Q: The starting design is a nanobody against a DUF11 domain-containing protein from Roseobacteraceae.

Target: MYKYSRIPVCLLAAAFFLPIQPAQAETTVSIDVVREVDSAEGDSELQPVETAVPGEPLIYRIRLENTDPVPATSVGLSLPLDDSLAIDPQSVSAETDIGVTFSVDGGESFEAFETLSVEDGGTTRQAQATDLTHMRIEIAEVGAESTIAVSYDAVVR

Nanobody: EVQLLESGGGLVQPGGSLRLSCAASGRTVNIGYMGWFRQAPGKGREFVATIRLSGGSTYYGDSVKGRFTISRDNSKNTAYLQMNSLRAEDTAVYYCAADLSFRGNTDDEEDYQYWGQGTQVTVSS

Computed backbone of the complex, before any changes:
Amino acid sequence: MYKYSRIPVCLLAAAFFLPIQPAQAETTVSIDVVREVDSAEGDSELQPVETAVPGEPLIYRIRLENTDPVPATSVGLSLPLDDSLAIDPQSVSAETDIGVTFSVDGGESFEAFETLSVEDGGTTRQAQATDLTHMRIEIAEVGAESTIAVSYDAVVR
Amino acid sequence: EVQLLESGGGLVQPGGSLRLSCAASGRTVNIGYMGWFRQAPGKGREFVATIRLSGGSTYYGDSVKGRFTISRDNSKNTAYLQMNSLRAEDTAVYYCAADLSFRGNTDDEEDYQYWGQGTQVTVSS
Repeated sequence: MYKYSRIPVCLLAAAFFLPIQPAQAETTVSIDVVREVDSAEGDSELQPVETAVPGEPLIYRIRLENTDPVPATSVGLSLPLDDSLAIDPQSVSAETDIGVTFSVDGGESFEAFETLSVEDGGTTRQAQATDLTHMRIEIAEVGAESTIAVSYDAVVR
Repeated sequence: EVQLLESGGGLVQPGGSLRLSCAASGRTVNIGYMGWFRQAPGKGREFVATIRLSGGSTYYGDSVKGRFTISRDNSKNTAYLQMNSLRAEDTAVYYCAADLSFRGNTDDEEDYQYWGQGTQVTVSS
């Protein structure tokens, strides 16, 4: 007789009666900042950044991690953009398809960068990177027990 | 899952040129690095060149700087290595590699998760 005596058949049947709620698996977000460094020998590396100077190009690396045994769906990340940085809106990239939208109004509304406009002295003009106040990244799914990498570039102002 | 397929290797005379291609399949990727390493007979694997997929930054090993140019075509999920002014010491098997985790150094082979099977480049008169 095989040793399953500590798991009764009723417990296996009860697994089919777990509450079927829409499981919104939780994701955790970590962000680190690196710089690309050329050595005198022509090597390259990504070095962590603790302090930065004006004009310095930086790379922001975002990890979205789902440690739950179920997929996380409709994952959204809203990031305020620091005034000291000029983000490159075209540089936002990921391991999977993502939706990227931006705000010029403090996060009240979000649109694709190419369609954003601002009021400037009674006229409307296309938004520039320096007008951006927030970025939103949307991912349809982060698989169970999975991590998604996202990155964007910025320059210290 | 990503699979890498190199092409464009062959036999060329010193001073000649070749263009290698590395096509990635499985999924479209636009983060991390894609590049080449090479291994000559009896030697360890040497970094050649890499390109950052999202930003386009390029990096070259000292032995190829000024002669080789790496580029990419994101619409075809493909990286290219243009090799000019080839020398006998460029003779090697060239391996395409990709680091899609975006967590390591660009010239360290241990930071690349995906590898092609290699294509032979022979520079001989």

How does it sit?

A: Numbering each chain sequentially, CDR1 lies against the target's Ser93–Glu95 loop, CDR2 gathers around target Glu36, and CDR3 covers the strands carrying target Leu46, Arg61 and Arg63. All structures and binding changes here are computed, not measured.

Q: Binder Arg103 rests against target Arg63. Following Arg103→Tyr, how does binding compare with the start?

A: It is predicted to be far better, and this design becomes the baseline. The tyrosine lies against target Arg61 and Arg63, though binder Thr106 loses a hydrogen bond to target Ser44. The gain plausibly comes from replacing a repelling positive charge with a polar ring that suits arginines.

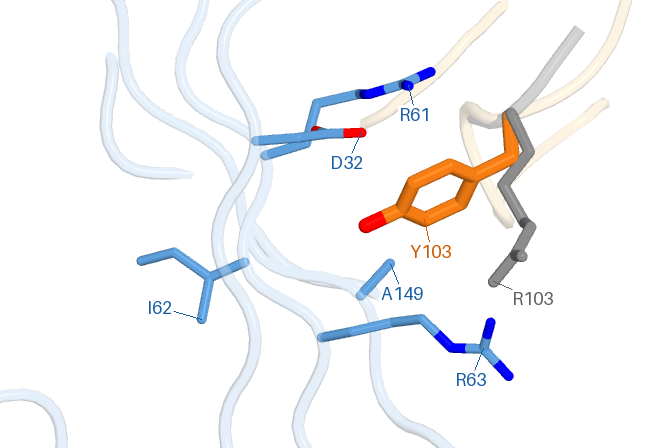
Arg103→Tyr near target Arg61 and Arg63, with the old side chain gray, the new one orange and target residues blue. Here and below, any dashes link polar atoms that lie close in one sampled model; the text counts only contacts that most of the models share.

Q: Binder Phe102 nestles among target Leu46, Ile59, Arg61 and Ser151. How would binding shift with Phe102→Leu?

A: It is predicted to weaken. Leucine keeps the backbone hydrogen bond to Arg61 but packs only against Leu46, so it probably cannot span the patch as the ring does.

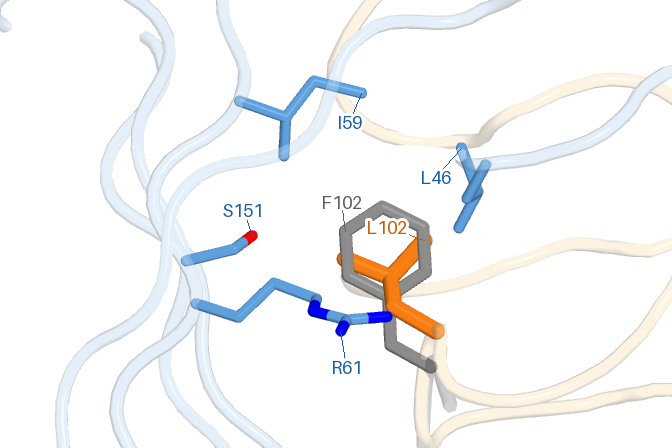
Phe102→Leu among target Leu46, Ile59, Arg61 and Ser151.

Q: Would Tyr103→Gly, at the binder's contact with target Arg61 and Arg63, strengthen binding?

A: No, it is expected to weaken. Glycine only grazes those arginines. Binder Tyr59 gains contact with target Glu36, and binder Ser101 a backbone hydrogen bond to Arg63, but these apparently do not replace the lost side chain.

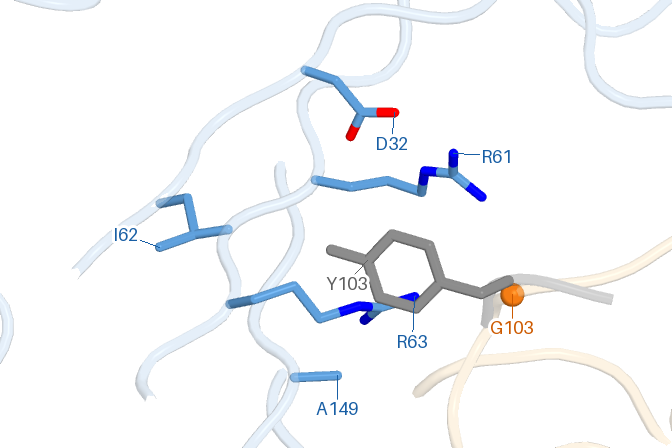
Tyr103→Gly beside target Arg61 and Arg63.

Q: Binder Gly104 has no lasting contact with the target. How does Gly104→Trp compare with the baseline?

A: Predicted binding is far worse, and no reliable pose emerges. The loop may need glycine's small size or backbone freedom.

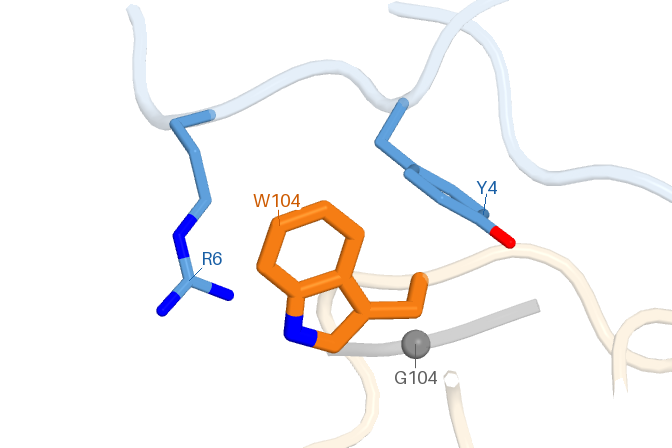
Gly104→Trp with target Tyr4 and Arg6.

Q: Binder Asn30 hydrogen-bonds to target Ser93 and Ala94, Tyr103 meets the target's two arginines, and Asn105 brushes target Glu45. What shift would Asn30→Gln/Tyr103→Leu/Asn105→Val bring?

A: Binding is predicted to fall sharply. The binder cannot be placed with confidence, and no single mutation can be blamed.

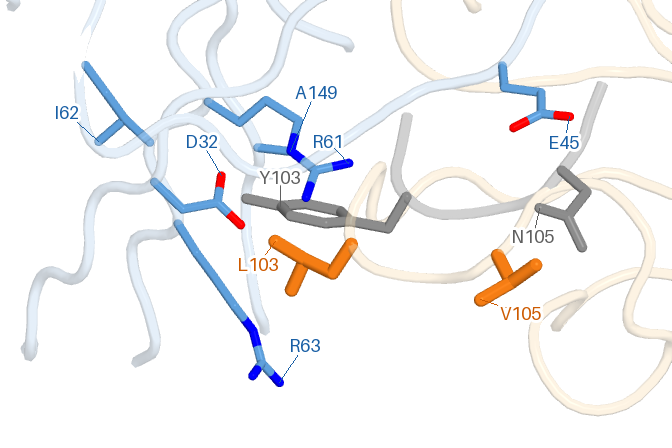
Tyr103→Leu/Asn105→Val near target Glu45, Arg61 and Arg63.

Q: Binder Ser57 hydrogen-bonds to target Glu36. Would Ser57→Glu make binding stronger?

A: No, it is predicted to be much weaker. The pose is uncertain, but a carboxylate beside Glu36 would likely turn a hydrogen bond into repulsion.

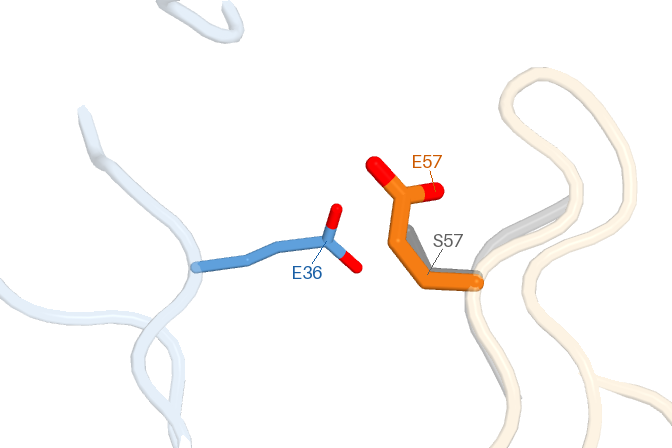
Ser57→Glu, laid onto the earlier design's pose, beside target Glu36.

Q: In the baseline, binder Tyr33 only skims target Glu36 and Leu46. How does Tyr33→Ser compare?

A: Its computed binding is far worse, with no dependable pose. Such light contacts do not explain the loss; perhaps the ring supports the neighbouring binder loops.

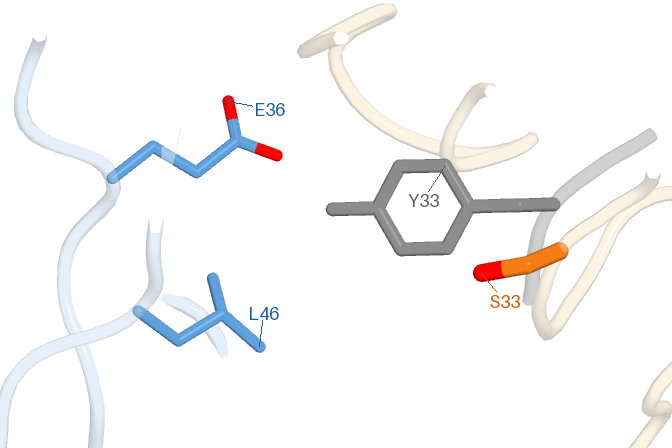
Tyr33→Ser near target Glu36 and Leu46.

Q: Binder Gly55 just reaches target Asp153. How would binding respond to Gly55→Tyr?

A: It is expected to weaken greatly. No clear placement emerges, and this CDR2 turn may be unable to accommodate a large side chain.

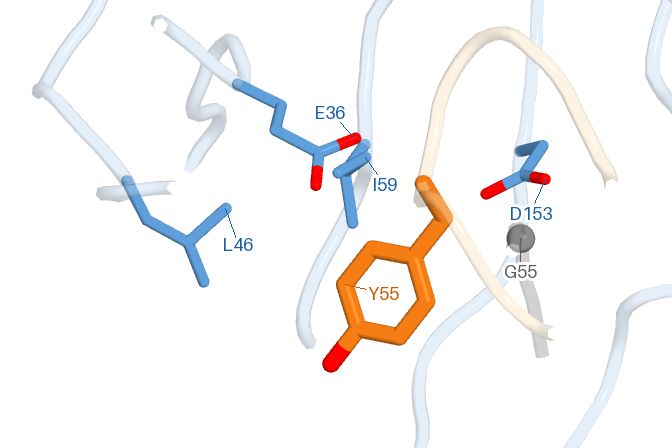
Gly55→Tyr with target Glu36, Leu46, Ile59 and Asp153.

Q: Binder Asn30 rests on target Ser93 and hydrogen-bonds to it and Ala94. Would Asn30→Ser tighten binding?

A: No, predicted binding drops steeply. Serine retains the bond to Ala94's backbone but loses both interactions with Ser93, suggesting that asparagine's shape helps seat CDR1.

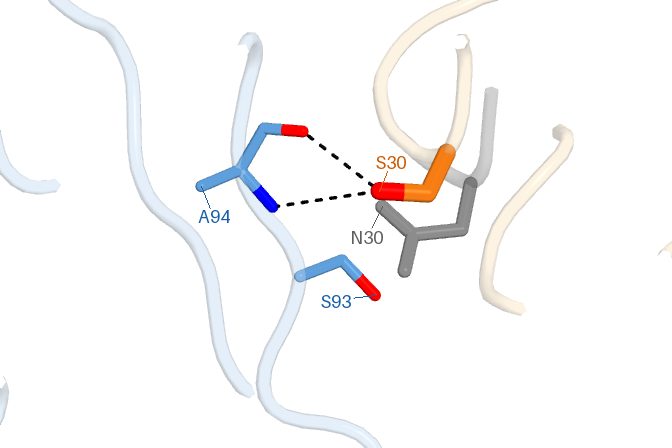
Asn30→Ser beside target Ser93 and Ala94.

Q: How does the binder compare after Phe102→Asp, where its ring covers target Leu46, Ile59, Arg61 and Ser151?

A: It is predicted to bind far worse, without a settled pose. Despite the nearby arginine, burying a charge against leucine and isoleucine is probably costly, as is losing the ring.

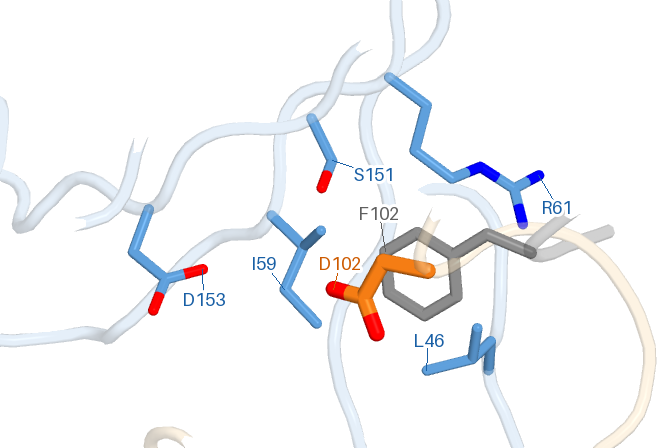
Phe102→Asp among target Leu46, Ile59, Arg61 and Ser151.

Q: Binder Tyr59 hydrogen-bonds to target Glu36. How would Tyr59→Leu shift binding?

A: Modelled binding weakens greatly. Leucine lies against target Asp43 instead. Binder Thr58 and Tyr60 gain backbone hydrogen bonds to target Ser44 and Asp43 respectively, and binder Lys65 forms a salt bridge with Asp43. These seem poor compensation for losing tyrosine at Glu36.

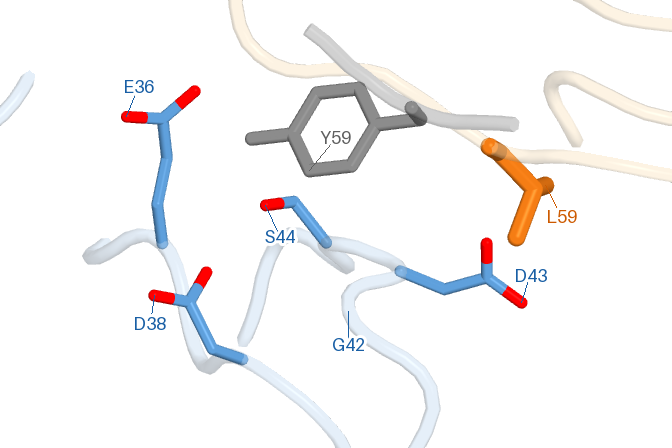
Tyr59→Leu near target Glu36, Asp43 and Ser44.

Q: Binder Tyr103 leans on target Arg61 and Arg63. Would Tyr103→Phe bind more strongly?

A: No, it is predicted to bind far more weakly. Phenylalanine keeps only the Arg63 contact, so the hydroxyl appears important, perhaps for positioning the ring. The contacts do not explain why even glycine is better tolerated.

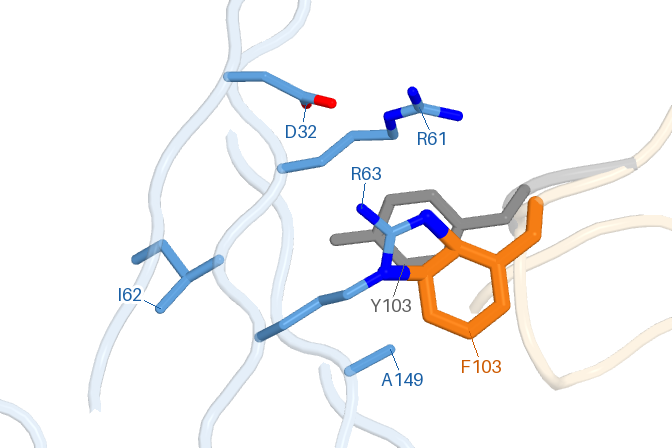
Tyr103→Phe beside target Arg61 and Arg63.

Q: Binder Ser57 and Tyr59 both hydrogen-bond to target Glu36, while Tyr103 touches the target's arginine pair. How does Ser57→Gln/Tyr59→Asn/Tyr103→Ala compare with the baseline?

A: The prediction is far worse binding, with no trustworthy pose. Each position is sensitive when changed alone, so all three mutations may contribute.

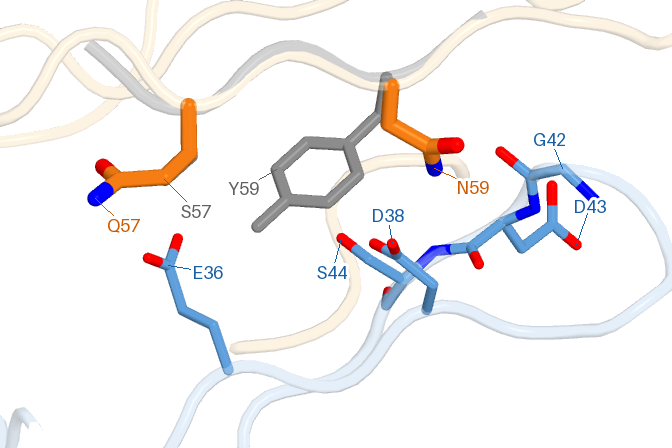
Ser57→Gln/Tyr59→Asn, laid onto the earlier design's pose, near target Glu36, Asp38 and Ser44.

Q: What would Tyr59→Arg do to binding, given that binder tyrosine's hydrogen bond to target Glu36?

A: Binding is expected to weaken. Arginine moves to target Asp43, binder Thr58, Tyr60 and Lys65 gain the same contacts as with leucine, and binder Asn30 loses its packing against target Ser93. A positive charge may suit this acidic area better than leucine does, but neither keeps the Glu36 bond.

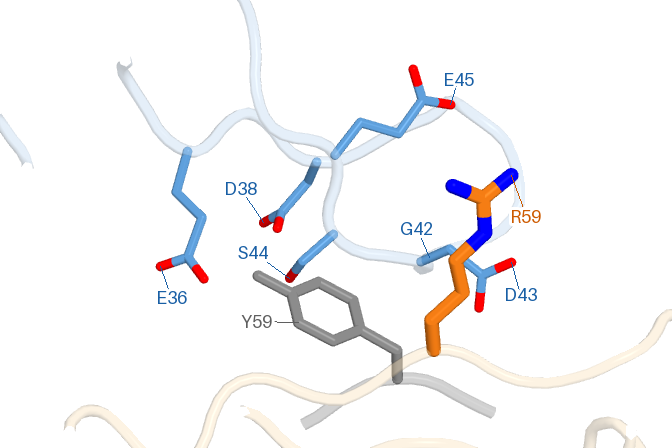
Tyr59→Arg near target Glu36, Asp38 and Asp43.

Q: Binder Thr106 makes no consistent target contact in the baseline. Would Thr106→Trp strengthen binding?

A: Yes, predicted binding improves, and this design becomes the baseline. Tryptophan spreads over target Glu36, Val37, Asp38, Ser44, Glu45 and Leu46, while binder Tyr59 gains packing against Glu36 and Asp38. The broad ring probably covers surface that threonine cannot.

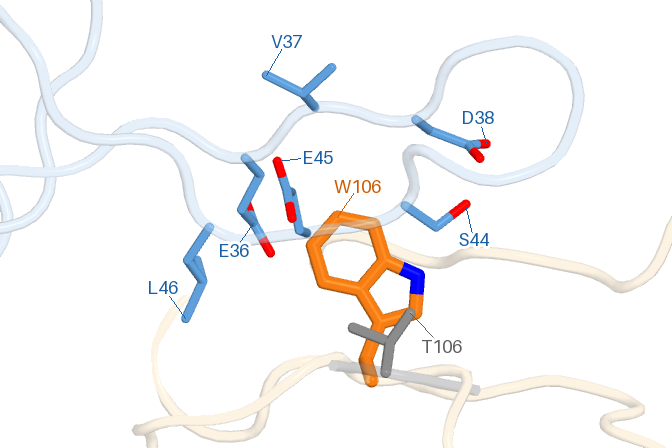
Thr106→Trp with target Glu36–Asp38 and Ser44–Leu46.

Q: Binder Arg27 hydrogen-bonds to target Glu95's backbone. Binder Ser54 grazes target Ser91, Ser93 and Ser151, and binder Leu100 brushes target Glu95 and Ala149. How does Arg27→Gln/Ser54→Tyr/Leu100→Phe compare?

A: It is computed to bind far worse, and its placement is unresolved. A lost hydrogen bond or crowding by either ring could be responsible.

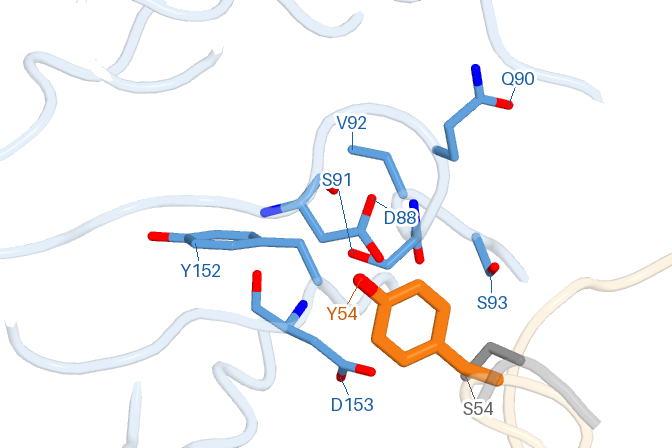
Ser54→Tyr, laid onto the earlier design's pose, near target Ser91, Ser93 and Asp153.

Q: Binder Ser101 lightly touches target Glu95 and Ala149, binder Asn105 skims target Ser44 and Glu45, and binder Asp107 grazes Ser44. How would Ser101→Gly/Asn105→His/Asp107→Ala shift binding?

A: It is predicted to strengthen, and all three mutations are kept. His105 lies against Glu45 and hydrogen-bonds to it, while Ala107 still only grazes Ser44. The binder's backbone gains hydrogen bonds from Gly101 and Phe102 to target Arg63, from Gly104 to target Leu46, and from Trp106 to Ser44, although Trp106 loses its packing against Leu46. CDR3 seems to settle more closely, but the credit cannot be assigned to one mutation.

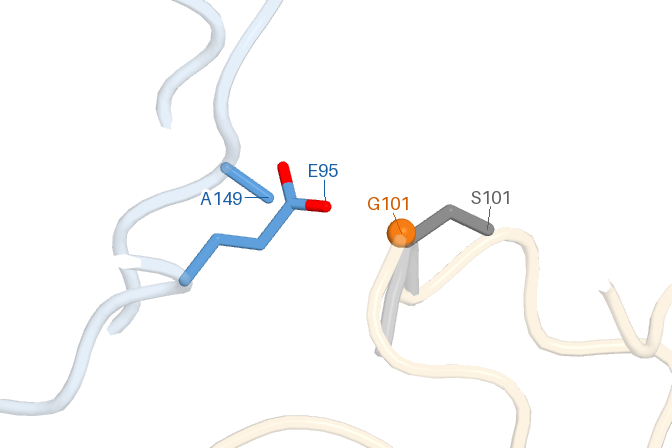
Ser101→Gly near target Glu95 and Ala149.

Q: Which design is best overall?

A: The one carrying Ser101→Gly/Arg103→Tyr/Asn105→His/Thr106→Trp/Asp107→Ala, all in CDR3. It is predicted to bind far better than the start, with a confidently modelled interface.

Its sequence: EVQLLESGGGLVQPGGSLRLSCAASGRTVNIGYMGWFRQAPGKGREFVATIRLSGGSTYYGDSVKGRFTISRDNSKNTAYLQMNSLRAEDTAVYYCAADLGFYGHWADEEDYQYWGQGTQVTVSS

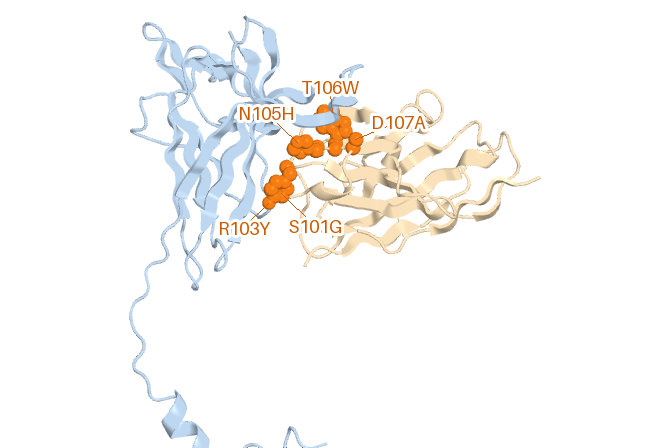
The whole final complex, with the target pale blue, the binder pale orange and side chains that differ from the start as orange spheres.

Q: What does this target want from a binder?

A: The predictions favor specific aromatics in CDR3: Phe102 on the target's Leu46/Ile59 patch, Tyr103 with its hydroxyl beside target Arg61 and Arg63, and Trp106 across the strands bearing target Glu36 and Ser44. Binder Gly101, His105 and Ala107 are favored as a set.

Elsewhere, they favor keeping binder Asn30 at the target's Ser93 loop, and the hydroxyl-bearing Tyr33, Ser57 and Tyr59 around target Glu36. Binder Ile31 provides broad packing, and binder Arg52 forms salt bridges with target Glu36 and Asp153, though neither is varied here.

They disfavor acidic side chains at binder positions 57 and 102, arginine at 103, bulky rings replacing Gly55 or Gly104, and smaller substitutes for the interface aromatics.